# Successive edits to a minibinder against a Nudix hydrolase domain-containing protein

The target was a Nudix hydrolase domain-containing protein from *Selaginella moellendorffii*.

Target sequence: MGAENRYNAQGQRMVAGCIPYRREKDSDTVEILMVRSQNGHNIVFPKGGWEVDESVQDAAIREAQEEAGVHGHVRDELGVWIFHKRSHQQWETNPDGACEVHMFLLEVTQELDTWPEQHRGRVWIDLNEIEKITLERCHHNWMREALGIFIQKQTSSSLIAEASPNEPRHTLSFNASVRCRL

Starting minibinder: GYEKYTIEELFAILEANIDTAPPAELQKIFDQLYTMLDDKYDSGKLTPEQREIRIRLNQLYEEHMGDDDN

Predicted starting complex, target first:
Amino acid sequence: MGAENRYNAQGQRMVAGCIPYRREKDSDTVEILMVRSQNGHNIVFPKGGWEVDESVQDAAIREAQEEAGVHGHVRDELGVWIFHKRSHQQWETNPDGACEVHMFLLEVTQELDTWPEQHRGRVWIDLNEIEKITLERCHHNWMREALGIFIQKQTSSSLIAEASPNEPRHTLSFNASVRCRL
Amino acid sequence: GYEKYTIEELFAILEANIDTAPPAELQKIFDQLYTMLDDKYDSGKLTPEQREIRIRLNQLYEEHMGDDDN
């Protein structure tokens, strides 16, 4: 008997998620957090159902804690997308399996050592490498669009220097067989 | 099963059957391809052509199988 799911006027399940980020101390380097997808092959941003007894921002914060083991504060709204879940296409009220997702930018203030879905792992990815990595490892076009909006906001602030071609590239690894190559 | 094929052969099979094969059979082909590609990546042997297959595999998966994350 959990909290009830929220549905919009079209009968689509309402979902909240976030792009969790942190800034490295004294370097102004930004890193983005991602977790292994449920099917194990890819990496995704934390997201899940927006329940009837919470705000959409609180849902995004709760899903980040449950899926990625982080606490943080919402700093921006990135947008709203429609995506389809084939496992949900059998529902009478939503035969296409469509979900409406609200995505937020979440500044991480704390990482937990244990969390409900820690078996999915988590990885911090340098903002300068993340578009290349997600092109290969994130299968959701809408998630890469949300990421693009965040990156555009960062570059429009004129605070992002060009990436040095001689800087060390980050190595990404997970507990499972998934690994990002730099 | 599908493990007898090369990555390139199995990807061609996927493309030829993507619109007609049952979803359960497509899922087996996707899982095998992902496994083979990730093994190549982990061993440092993924070719540029296979990297393009990995990217296209993601596109086909989203288009035909949808979001599997719960």
């Amino acid at each position: 008997m959990g909290a009830e799911n929220r549905y919009n006027a079209q009968g689509q399940r309402m979902v909240a998620g976030c792009i969790p980020y942190r800034r490295e101390k004294d370097s102004d380097t930004v890193e983005i957090l991602m977790v292994r997808s449920q099917n194990g092959h890819n990496i995704v941003f934390p997201k899940g159902g927006w329940e009837v007894d919470e705000s959409v921002q609180d849902a995004a914060i709760r899903e980040a804690q449950e899926e990625a083991g982080v606490h943080g504060h919402v700093r921006d709204e990135l947008g709203v997308w429609i995506f389809h879940k084939r496992s949900h296409q059998q529902w009478e009220t939503n035969p296409d399996g469509a979900c409406e997702v609200h995505m937020f930018l979440l500044e991480v203030t704390q990482e937990l050592d244990t969390w409900p879905e820690q078996h999915r792992g988590r990885v911090w990815i340098d903002l300068n490498e993340i578009e290349k990595i997600t092109l290969e490892r994130c299968h959701h076009n809408w998630m890469r669009e949300a990421l693009g909006i965040f990156i555009q906001k960062q570059t429009s602030s004129s605070l992002i220097a060009e990436a040095s071609p001689n800087e060390p590239r980050h190595t990404l690894s997970f507990n499972a067989s998934v690994r990002c190559r730099l | 099963g599908y493990e007898k094929y090369t990555i390139e052969e199995l990807f061609a099979i996927l493309e030829a059957n993507i619109d007609t094969a049952p979803p359960a059979e497509l899922q087996k082909i996707f899982d095998q391809l992902y496994t083979m590609l990730d093994d190549k990546y982990d061993s440092g042997k993924l070719t540029p052509e296979q990297r393009e297959i990995r990217i296209r595999l993601n596109q086909l998966y989203e288009e035909h199988m949808g979001d599997d994350d719960n």

All structures and binding outcomes described here were predicted by computation, and none was measured experimentally.

## 1. Mutant Y41R

The binder's Tyr41, in helix 2, packed against target Arg137. Replacing it with arginine gave a predicted gain, and this mutant became the working design. Arg41 kept the packing despite the like charges, while binder Asp38 lost its salt bridge to Arg137. These contacts did not explain the gain.

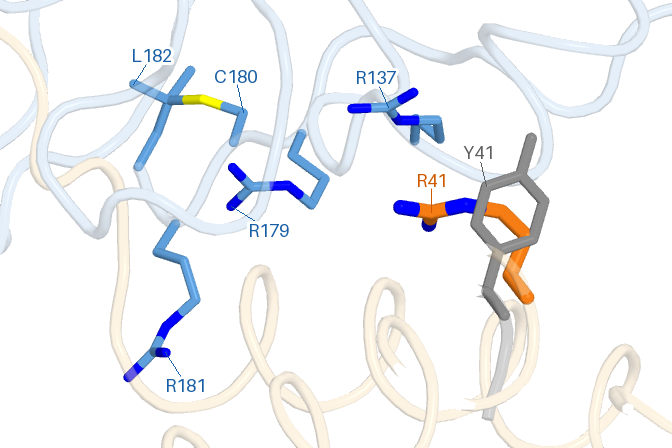
Y41R beside target Arg137 and Arg179 to Leu182, with the old side chain gray, the new one orange and target residues blue. Each close-up shows one of several predicted models, with close polar atoms joined by dashes; the description keeps to bonds found in a majority of the models.

## 2. Mutant D38Q, D68N

Binder Asp38 now only grazed target His41, and Asp68, in the C-terminal loop, lay lightly against target Gln38, Asn39 and His139. With both converted to amides, computed binding fell sharply. No reliable pose emerged, so neither edit could be singled out.

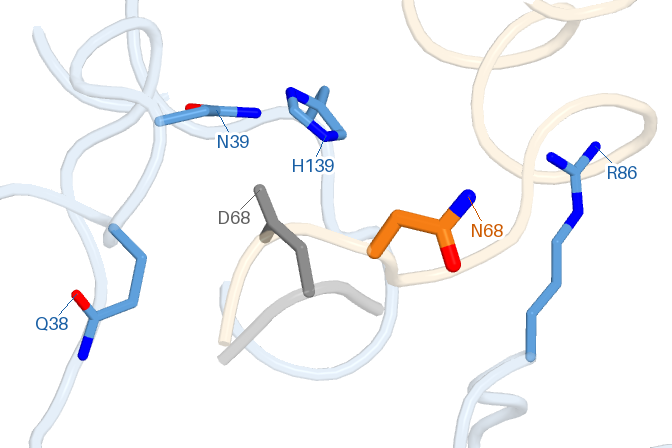
D68N near target Gln38, Asn39, Arg86 and His139.

## 3. Mutant D38Y, N70K

Tyrosine replaced binder Asp38, beside target His41, and lysine replaced the terminal Asn70, which brushed target Gln38 and Lys85. The pair was predicted to be strongly deleterious, and the binder could not be placed with confidence. Bulk at position 38 or positive charge near Lys85 may have been responsible.

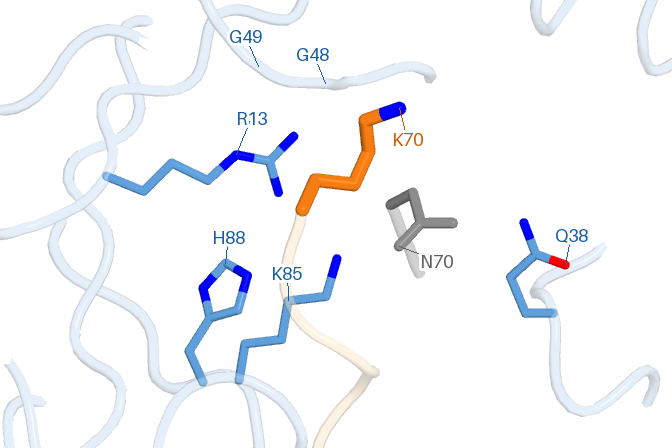
N70K, superimposed on the earlier design's pose, near target Gln38, Lys85 and His88.

## 4. Mutant R54A

The binder's Arg54, in helix 3, hydrogen-bonded to target Asn42 and to the backbones of His41 and Glu136. Shortening it to alanine caused a large predicted loss and left the pose uncertain. A methyl group presumably could neither make those bonds nor compensate by packing.

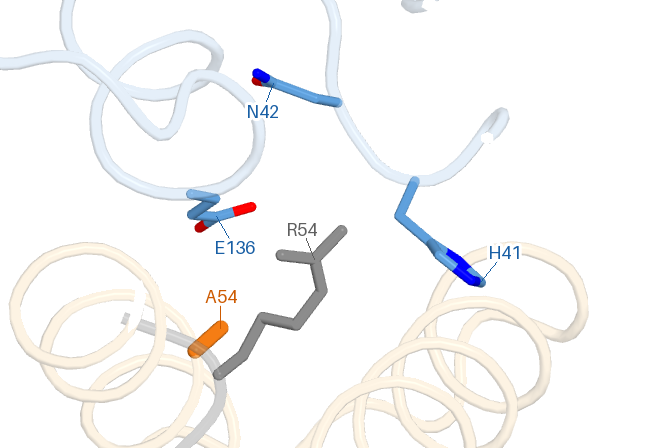
R54A with target His41, Asn42 and Glu136.

## 5. Mutant R54L, E62G

Leucine was next placed at binder position 54, and glycine replaced Glu62, which had packed on target His140 and hydrogen-bonded to the Asn141 backbone. Computed binding went up, and both edits entered the working design.

Leu54 rested against target Glu136, and Gly62 barely reached His139. Binder Asn58 gained a hydrogen bond to the target's Leu135 backbone and packing on Cys138, although binder Tyr34 lost its bond to Asn42. The arginine's hydrogen bonds were thus dispensable here, perhaps because leucine filled space that alanine could not. The two edits' contributions remained unseparated.

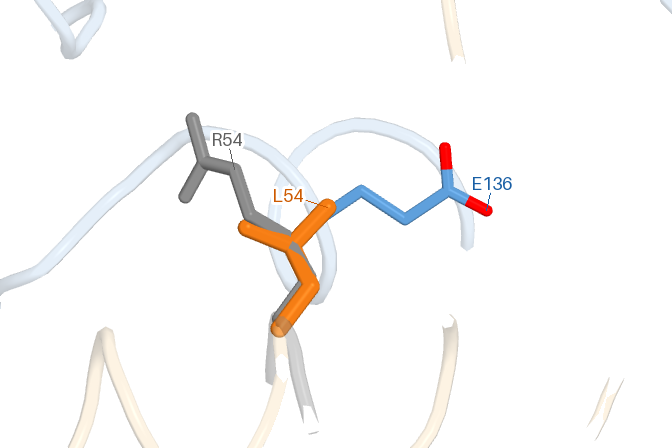
R54L beside target Glu136, with the old binder superimposed on the new pose.

## 6. Mutant D31E, D38E

Binder Asp31 hydrogen-bonded to target His41, which Asp38 just touched. When both were lengthened to glutamate, computed binding dropped steeply. Each glutamate bonded to His41, but binder Asn58 lost its hydrogen bond to target Asn42, and binder Asp67 its salt bridge to Lys85. The longer side chains may have gained local contacts at the expense of the wider fit.

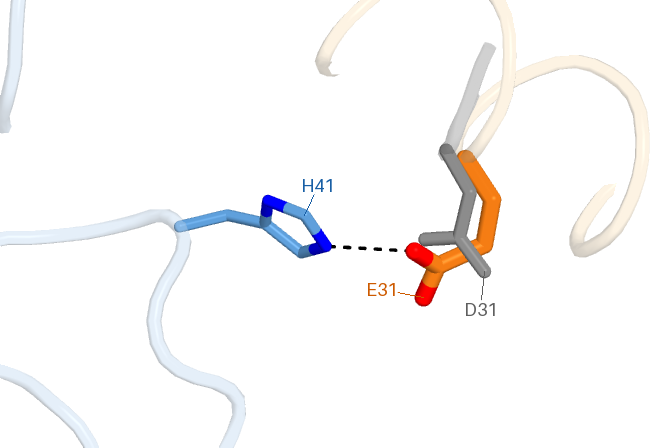
D31E beside target His41.

## 7. Mutant I55M

In helix 3, binder Ile55 packed against target Leu135. Methionine there was predicted to be deleterious. It still met Leu135, while the binder's distant loop lost contacts with target Arg86 and Gln38. The flexible, unbranched side chain possibly seated the helix less firmly.

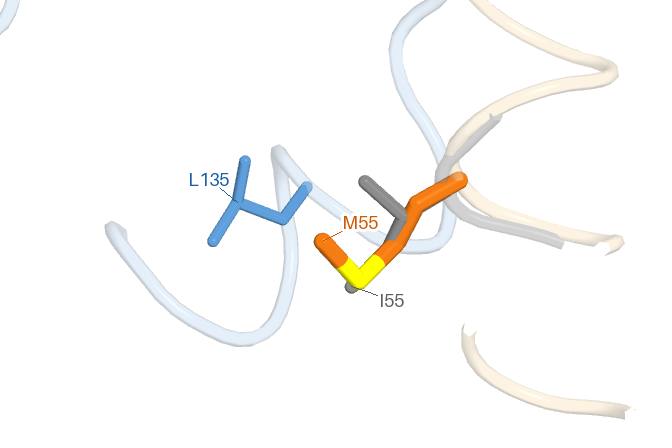
I55M against target Leu135.

## 8. Mutant D38N, R56K

Asparagine replaced binder Asp38, at the edge of target His41, and lysine replaced Arg56, which had no persistent target contact. The result was a predicted gain, and the working design took on both edits.

Asn38 hydrogen-bonded to the His41 backbone, and binder Tyr34 gained packing on target Asn42, while Lys56 stayed clear of the target. Unlike aspartate, asparagine can donate a hydrogen bond, and it does so without adding length. This made D38N the likelier contributor, though it was not tested alone.

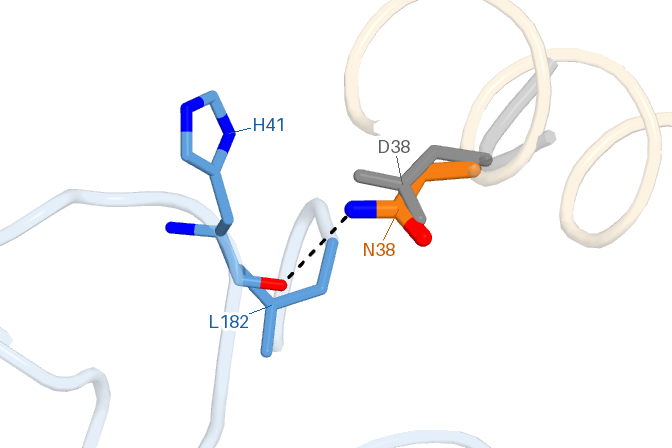
D38N with target His41 and Leu182.

## 9. Mutant D42V, G66D

Valine replaced binder Asp42, which lacked a lasting target contact, and aspartate replaced Gly66, which skimmed target His84, Lys85 and Arg86. A large predicted loss followed. Asp66 packed along Lys85 to Ser87 and formed new hydrogen bonds, but the pose shifted, breaking the bonds from binder Gln27 and Tyr61 to Arg86 and from Asn58 to Asn42. The loop may have needed glycine's small size or flexibility.

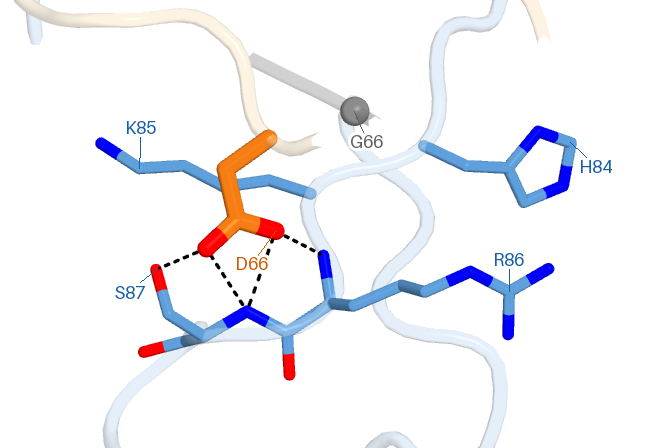
G66D alongside target His84, Lys85, Arg86 and Ser87.

## 10. Mutant R41E

Binder Arg41 by now packed on both Glu136 and Arg137 of the target. On reversal of its charge, computed binding went down. Glu41 lost that packing and sat near the like-charged Glu136, and binder Asn38 lost its bond to the target's His41 backbone. Packing and proximity to Glu136 apparently mattered more than complementing the charge of Arg137.

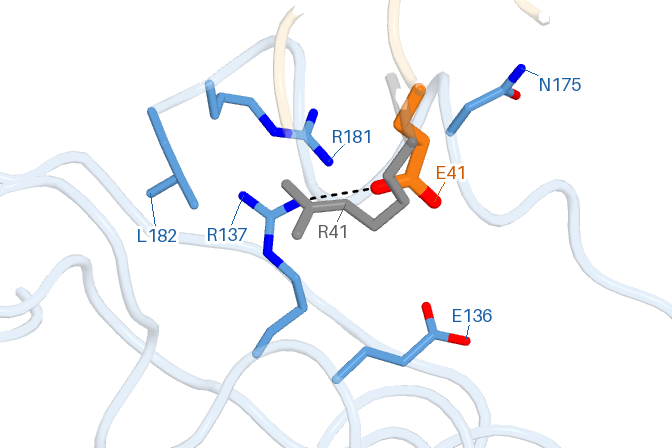
R41E near target Glu136, Arg137, Asn175, Arg181 and Leu182.

## 11. Mutant R51Y

The binder's Arg51, in helix 3, packed on target Glu136 and formed a salt bridge with it. Tyrosine in its place lowered computed binding greatly. The ring retained packing but could not pair charges, and farther away binder Tyr61 and Asp67 lost contacts with target Arg86 and Lys85, respectively. The missing salt bridge was probably part of the cause.

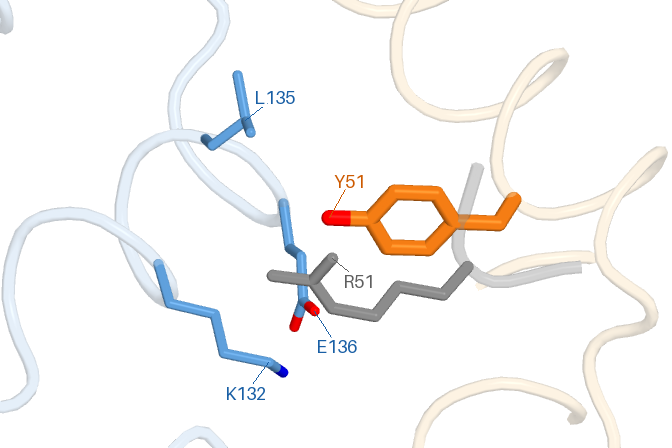
R51Y with target Lys132, Leu135 and Glu136.

## 12. Mutant G66Y, D68Y

Tyrosines replaced binder Gly66, lightly touching target His84 to Arg86, and Asp68, now salt-bridged to Arg86. Together they produced a predicted loss. Tyr66 packed on Lys85, but Tyr68 found no stable partner, and binder Gln27, Tyr61 and Met65 lost their hydrogen bonds to Arg86. Asp68 may have held that arginine in position for them.

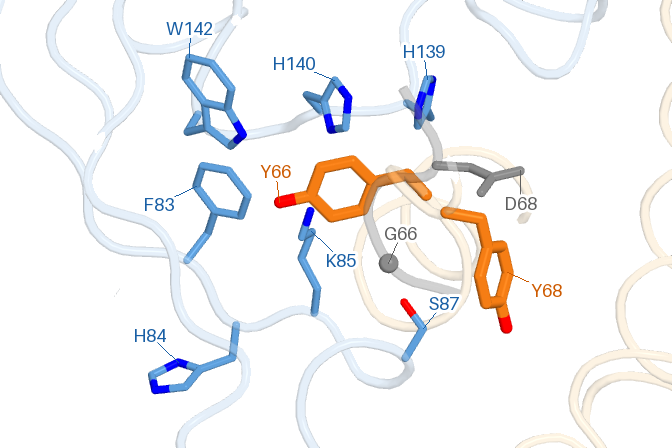
G66Y and D68Y near target Phe83, His84, Lys85, Ser87, His139 and His140.

## 13. Mutant Y61G, G62I

Binder Tyr61, which hydrogen-bonded to target Arg86 and packed on His139, became glycine, while Gly62, grazing His139, became isoleucine. This was predicted to be highly deleterious. Gly61 made no sustained contact, Ile62 packed on target His139 and Asn141, and the pose moved, separating binder Tyr34 and Asn58 from target Asn42. Either the missing ring or the added bulk could have displaced the helix.

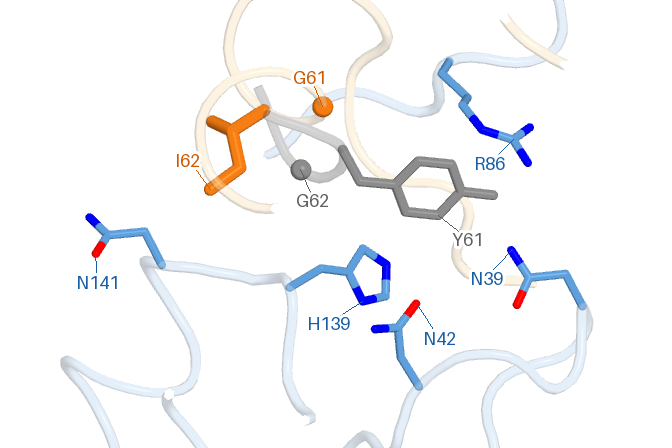
Y61G and G62I among target Asn39, Asn42, Arg86, His139 and Asn141.

## 14. Mutant R51G

Binder Arg51, the salt-bridge partner of target Glu136, was reduced to glycine. Computed binding declined, though less than with tyrosine. Gly51 no longer engaged the target, and other contacts were preserved. Both substitutions pointed to the value of the charge pair, and the ring may have imposed an additional steric cost.

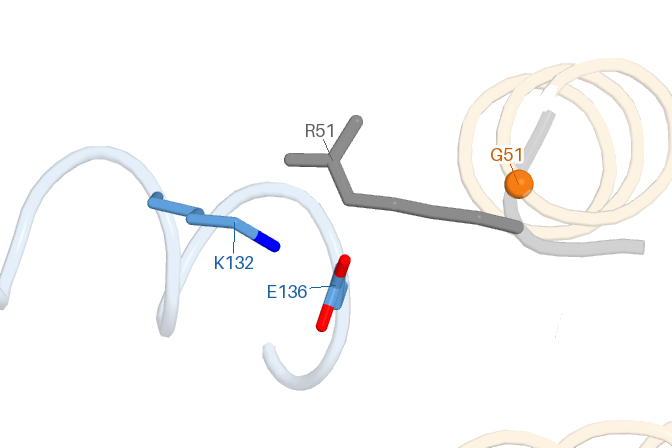
R51G near target Lys132 and Glu136.

## 15. Mutant I55V, D68L

Valine replaced binder Ile55, against target Leu135, and leucine replaced Asp68, paired with target Arg86. The model predicted a loss. Val55 still packed on Leu135, but Leu68 scarcely touched Arg86, which again lost its bonds to binder Gln27, Tyr61 and Met65. The recurrence implicated the missing aspartate, although the smaller valine may also have contributed.

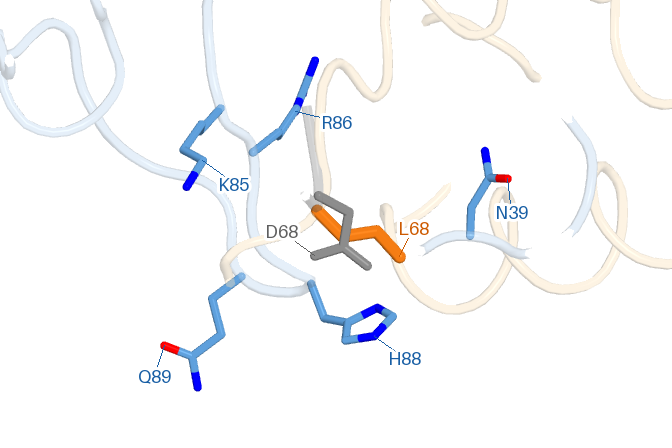
D68L near target Asn39, Lys85, Arg86, His88 and Gln89.

## The final design and the target's preferences

Mutant 8 was the best overall, carrying D38N, Y41R, R54L, R56K and E62G. Its computed binding was far above that of the starting design, and its interface was predicted with confidence.

Final sequence: GYEKYTIEELFAILEANIDTAPPAELQKIFDQLYTMLNDKRDSGKLTPEQREILIKLNQLYGEHMGDDDN

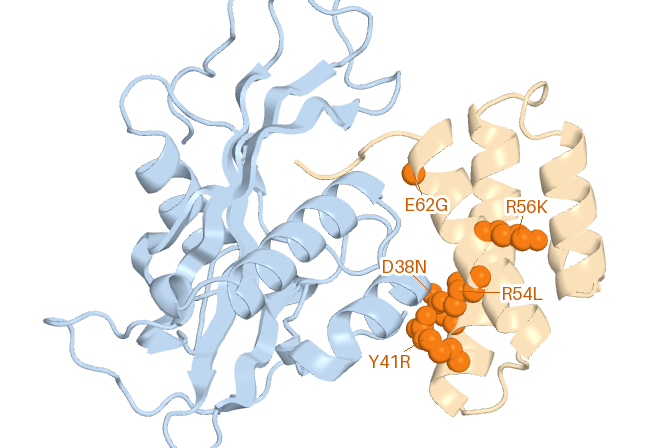
The final complex, with the target pale blue, the binder pale orange and the side chains changed from the start shown as orange spheres.

Around target Leu135 to His139, the predictions favored a binder with arginines at 41 and 51 beside Glu136, isoleucine at 55 against Leu135, and leucine at 54 combined with glycine at 62. Binder Asn58, never edited, linked this segment to target Asn42, and Tyr61 bridged His139 and Arg86. Facing target His41, the favored arrangement had short polar residues, Asp31 and Asn38, flanking Tyr34.

The target's basic patch of Lys47, Lys85, Arg86 and Arg120 was best matched by the binder's acidic loop, Asp67 to Asp69, preceded by Gly66. The predictions argued against glutamate at 41, alanine at 54 and losing the charge at 51. On the weaker evidence of paired edits, they also disfavored larger side chains at 38 or 66 and removal of Tyr61 or Asp68. New local contacts did not bring a predicted gain when the existing bonds to target Asn42 or Arg86 were sacrificed.